# Fitting a minibinder to a Motilimonas SseB family protein

The surface this binder covers on its target, an SseB family protein from Motilimonas, combines an exposed strand edge, a hydrophobic patch beside it, and a second nonpolar stretch bordered by loops and charged side chains. The 69-residue minibinder meets it with a short strand, three helices and their loops.

The target sequence, which may be one domain of the protein: MTQAIQTPLRTLLAGLENAPSSQDTLWPIFLNTLFHVPLNKVNTATGQQFTLALAPSKVNENVKSLLVSEDKADVALFSSEVTQVQGGELIQRLPAGVELILPFGENAFTISAETVTWLRQNAVPA

The starting binder: EPFRRVPLKDVLVNFLLAALADRGYKGISEEEMRRFLDEESAKLPPGESNDRGFLAISREWFREWRARQ

All structures and binding effects described here are computed, and none has been measured. Each design makes one substitution in the running best, and position numbers in the questions refer to the binder.

## The third helix and the loop before it

Is binding impaired by S to R at position 49, where the loop serine has no steady contact with the target? Not at all; it is predicted to be enhanced, and this design becomes the running best. R49 just grazes the target's E106, while the binder's L8 stops packing against that residue. Attraction between opposite charges may contribute, though so light a contact leaves the reason uncertain.

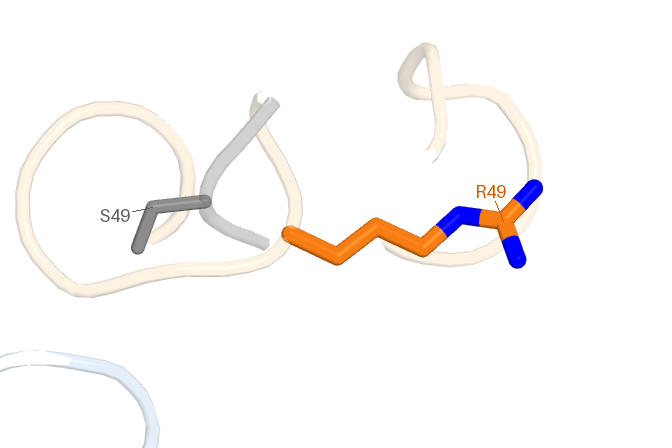
S to R at position 49, with the old binder laid onto the new pose, the old side chain gray and the new one orange; target residues, blue in close-ups, are too distant to appear. Dashes in these pictures mark polar contacts in a single prediction; the text goes by what most predictions agree on, which may be fewer bonds.

Would the binder bind better or worse after R to W at position 59? This arginine hydrogen bonds to the backbone of the target's A73 and rests against its L77. Worse, the prediction says, so R59 stays. W59 finds no steady partner, and added packing from the first helix apparently does not compensate. A rigid ring probably cannot reproduce the reach of arginine's flexible, polar side chain.

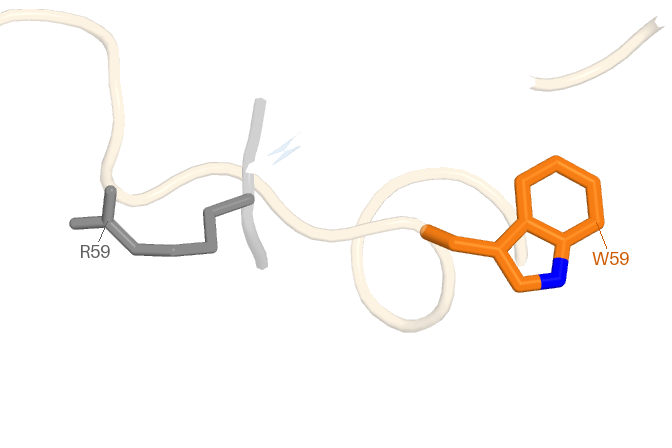
R to W at position 59, with the old binder overlaid on the new pose and no target residue near enough to draw.

Would L to F at position 55 help or hurt, given that the leucine lies against the target's D74 and P103? Neither, really: predicted binding is similar, and L55 is kept. The pose shifts, and F55 sits against the target's L77. The larger side chain seems to trade one packing arrangement for another of similar worth.

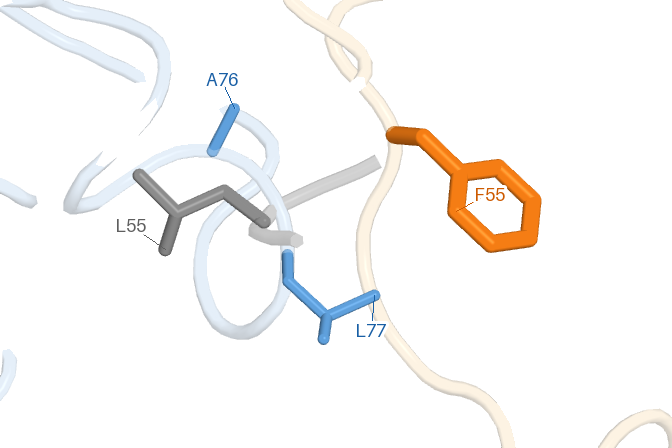
L to F at position 55, with the old binder overlaid on the new pose, beside target residues A76 and L77.

How does R to F at position 52 compare with the running best? R52 forms a salt bridge with the target's D74 in the starting design, but by now only brushes its T2 and A4. The new design probably underperforms in modelled binding, and is dropped. F52 makes no lasting target contact. Replacing a soluble, charged side chain with a ring that finds no partner may be the cost.

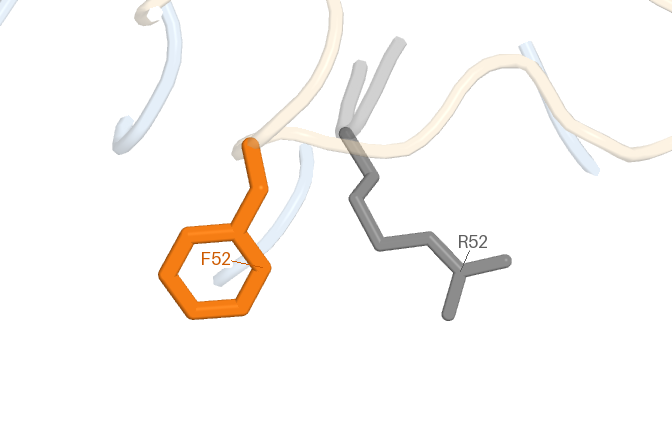
R to F at position 52, with the old binder overlaid on the new pose and no target residue in range.

How does D to A at position 51 look for binding? The aspartate forms a salt bridge with the target's R10, packs against its P103, F104 and G105, and hydrogen bonds to the G105 backbone. Promising: predicted binding improves, and A51 is carried forward. The alanine rests against the target's D74 and P103. Removing a negative charge near D74 plausibly helps, as may alanine's preference for helices. A residue with many contacts can still be worth replacing.

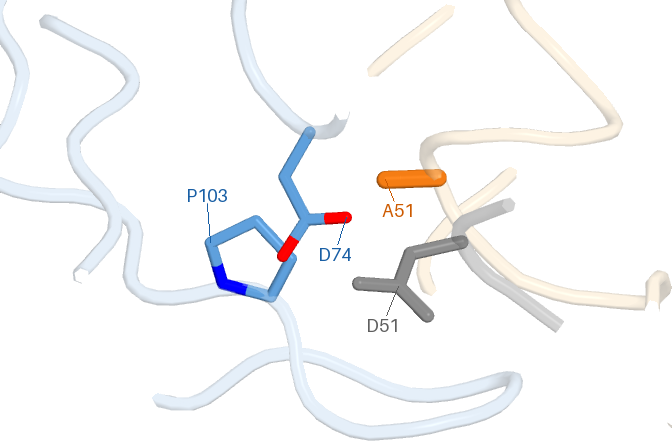
D to A at position 51, with the old binder overlaid on the new pose, beside target residues D74 and P103.

## The second helix and the N-terminal loop

Is binding impaired by E to Q at position 30, where the glutamate forms a salt bridge with the target's K58? No, it is predicted to be preserved, and the running best keeps E30. Q30 makes only glancing contact with the lysine. The charge pair probably contributes little, as is common when water competes for both partners.

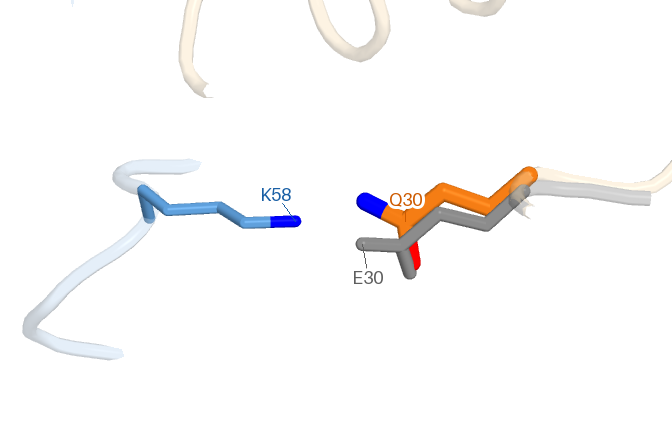
E to Q at position 30, next to the target's K58.

Would the binder bind better or worse after F to W at position 3? The phenylalanine nestles among the target's L13, L16, L26, W27, F109 and I111. Neither; binding is expected to be similar, so F3 remains. W3 keeps those partners and adds the target's Q23 and L102. The patch appears to have room for a larger ring without rewarding it.

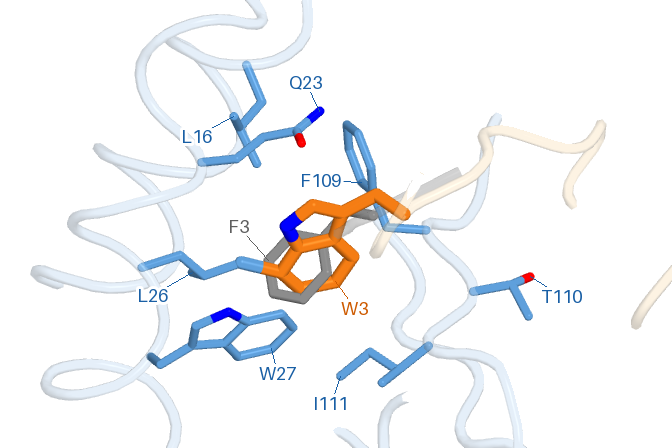
F to W at position 3, among target residues including L16, L26, W27, F109 and I111.

Would F to V at position 3, taking the ring out of that same patch, help or hurt the interaction? Neither, according to the prediction, and F3 again stays. V3 touches the target's Q23, W27 and F109, while the binder's P2 trades contact with W27 for the target's T115. A small hydrophobic side chain seems to suffice.

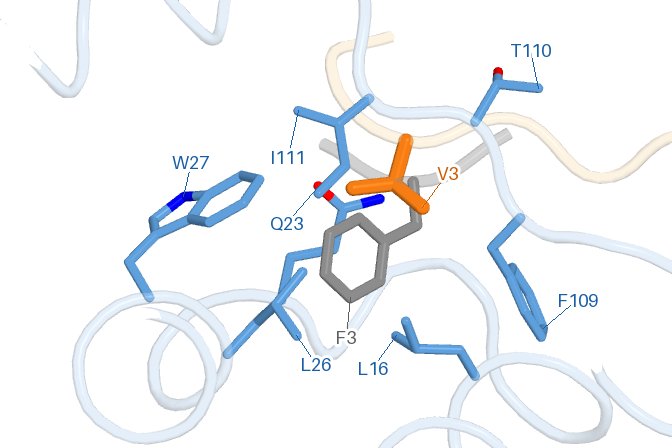
F to V at position 3, with target residues including Q23, L26, W27 and F109.

## Around the edges of the interface

How does D to E at position 22 measure up against the running best, whose aspartate only skims the target's N40? It probably matches it in computed binding, and is not adopted. E22 packs more fully against N40, presumably through its extra methylene group, but the closer touch brings no evident benefit.

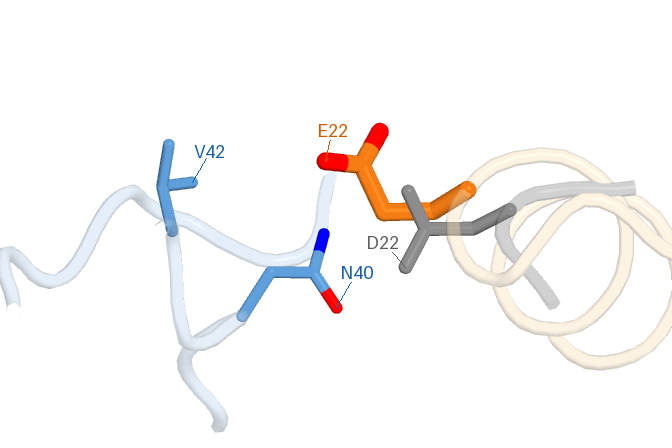
D to E at position 22, near the target's N40 and V42.

How does S to W at position 58 look, with the third-helix serine scarcely reaching the target's F78? Unremarkable, with predicted binding about unchanged, so the running best stands. W58 lies against F78, and the binder's F54 gains contact with the target's E106. Any gain from aromatic packing may be offset by the cost of accommodating so bulky a residue.

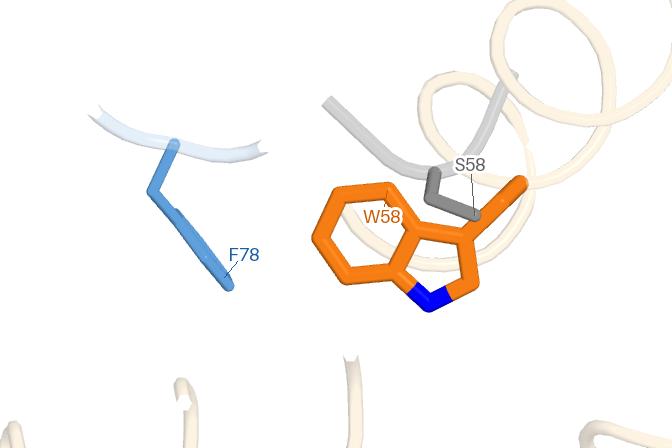
S to W at position 58, beside the target's F78.

Is binding impaired by E to S at position 1, where the terminal glutamate has no regular target partner? On the contrary, modelled binding is enhanced, and S1 joins the running best. The serine has no steady contact either. Elsewhere, the binder's F54 meets the target's E106, and the binder's L55 leaves the target's L77. The contacts offer no clear explanation.

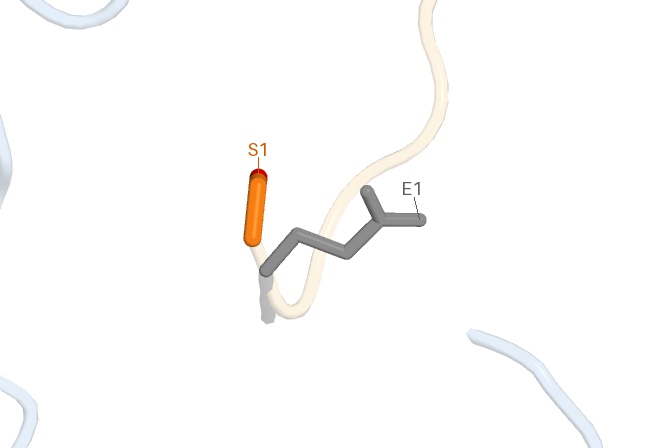
E to S at position 1, with no target residue close enough to show.

Would binding be better or worse after R to D at position 5? This strand arginine lies against the target's E17, N107 and F109. Worse, by the prediction, so R5 is retained. D5 holds on to N107 alone, and the binder's R49 loses a backbone hydrogen bond with the target's E106. Aspartate is probably too short to cover F109, and its charge is likely unwelcome near the acidic E17.

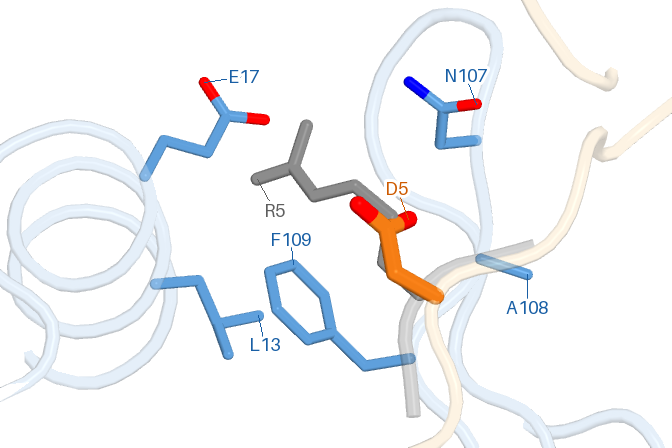
R to D at position 5, with target residues L13, E17, N107, A108 and F109.

Would N to L at position 14 help or hurt, where the first-helix asparagine leans on the target's K58? Neither, really: computed binding holds level, and N14 stays. L14 leans on the same lysine, whose long hydrocarbon stem may suit a polar or nonpolar neighbour of this size about equally.

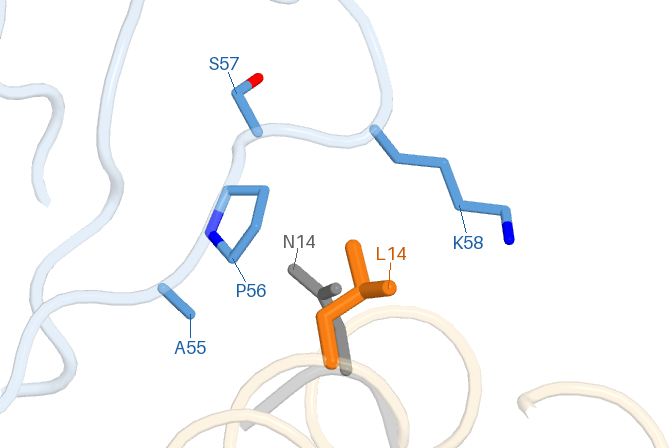
N to L at position 14, alongside the target's A55, P56, S57 and K58.

How does S to L at position 58 compare with the running best, in which the serine now has no steady target contact? It probably outperforms it in predicted binding, and becomes the new running best. L58 has no steady contact of its own, but the binder's L16 and L55 gain packing against the target's L77, and the binder's L8 against the target's E106. Leucine favors helices more than serine does and is less bulky than tryptophan, so it may help indirectly by settling the binder's fold.

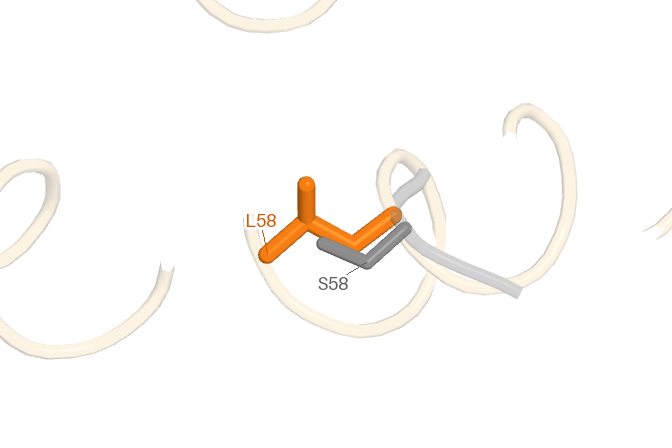
S to L at position 58, with no target residue within drawing distance.

How does R to H at position 49 look for binding, now that the arginine packs against the target's E106? Unremarkable: the prediction is about the same, and R49 is kept. H49 also rests on E106. Since histidine is mostly neutral, arginine's advantage over serine may owe more to reaching this residue than to carrying a positive charge.

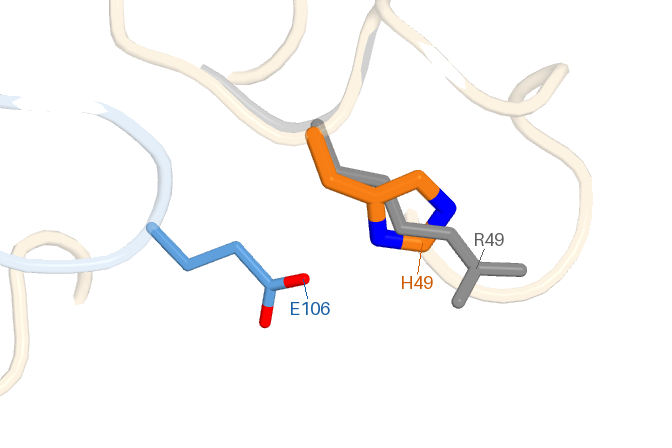
R to H at position 49, beside the target's E106.

## The paired strand and the N-terminus

Is binding impaired by R to T at position 4? The arginine forms a salt bridge with the target's E99, and meets its T110 through both packing and a backbone hydrogen bond. No, binding is expected to be preserved, and the running best keeps R4. Of those contacts, T4 retains only the backbone bond. This suggests that strand pairing, to which threonine is well suited, matters more here than the charge pair.

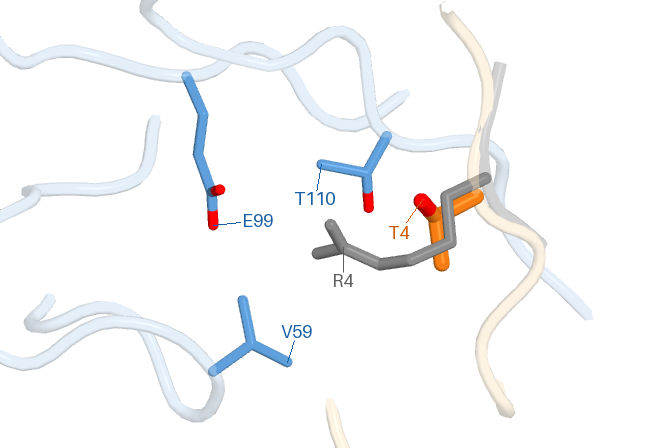
R to T at position 4, with the target's V59, E99 and T110.

Would the binder do better or worse after F to I at position 3, where the ring currently touches the target's L16, L26, W27, F109 and I111? Neither; modelled binding is similar, and F3 stays. I3 keeps L26, F109 and I111. Like tryptophan and valine, it points to a patch that tolerates hydrophobic side chains of varied shape.

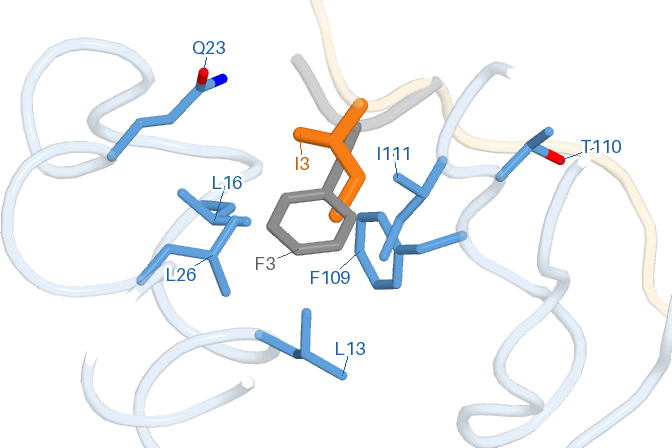
F to I at position 3, among target residues including L16, L26, F109 and I111.

Would S to V at position 1 help or hurt, given that the serine has no stable contact with the target? Hurt, the prediction says, so S1 remains. V1 has no stable contact either, leaving the result unexplained by the interface. With serine ahead of both glutamate and valine, a small, neutral, polar side chain may simply suit this end of the chain.

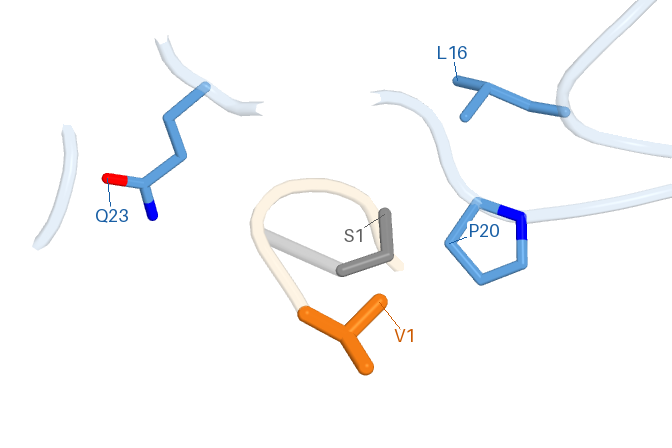
S to V at position 1, with the target's L16, P20 and Q23.

## The interface as a whole

The best design overall carries E to S at position 1, S to R at position 49, D to A at position 51 and S to L at position 58. It ranks far above the start in predicted binding, and its interface is modelled with confidence.

Its sequence: SPFRRVPLKDVLVNFLLAALADRGYKGISEEEMRRFLDEESAKLPPGERNARGFLAILREWFREWRARQ

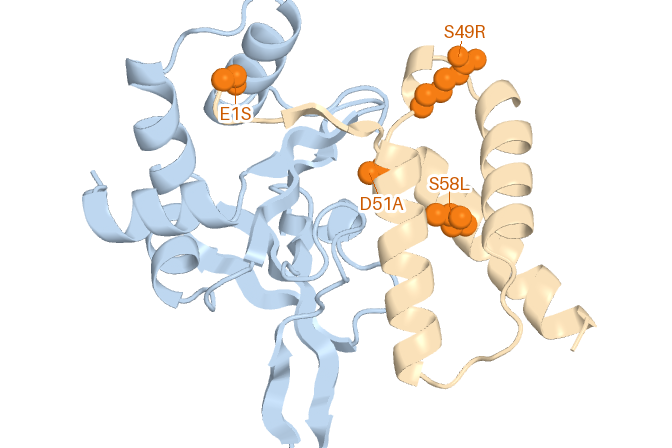
The whole final complex, with the target pale blue, the binder pale orange and the side chains that differ from the start as orange spheres.

The predictions favor a binder that pairs with the target's strand edge and covers the nonpolar surface nearby. Binder residues R4, V6 and L8 make backbone hydrogen bonds with the target's T110, A108 and E106, respectively. On the first helix, V11, F15, L16, A18 and A19 cover target residues including A55, L67, L77, F78 and I101, though their importance is inferred from the structure alone. Binder position 3 accepts hydrophobic side chains from valine to tryptophan, while position 5 prefers arginine to aspartate beside the target's E17 and F109.

Around the binder's third helix, the predictions favor arginine or histidine at 49 to reach the target's E106, alanine at 51 beside its D74, leucine or phenylalanine at 55, and leucine at 58, perhaps as internal support. Serine is the best of those tried at position 1. The salt bridges from binder positions 4 and 30 each appear dispensable, and extra contact alone earns little. What the predictions argue against is aspartate at 5 or 51, near acidic target residues; glutamate or valine at 1; and trading the arginines at 52 and 59 for aromatic rings that find no steady hold on the target.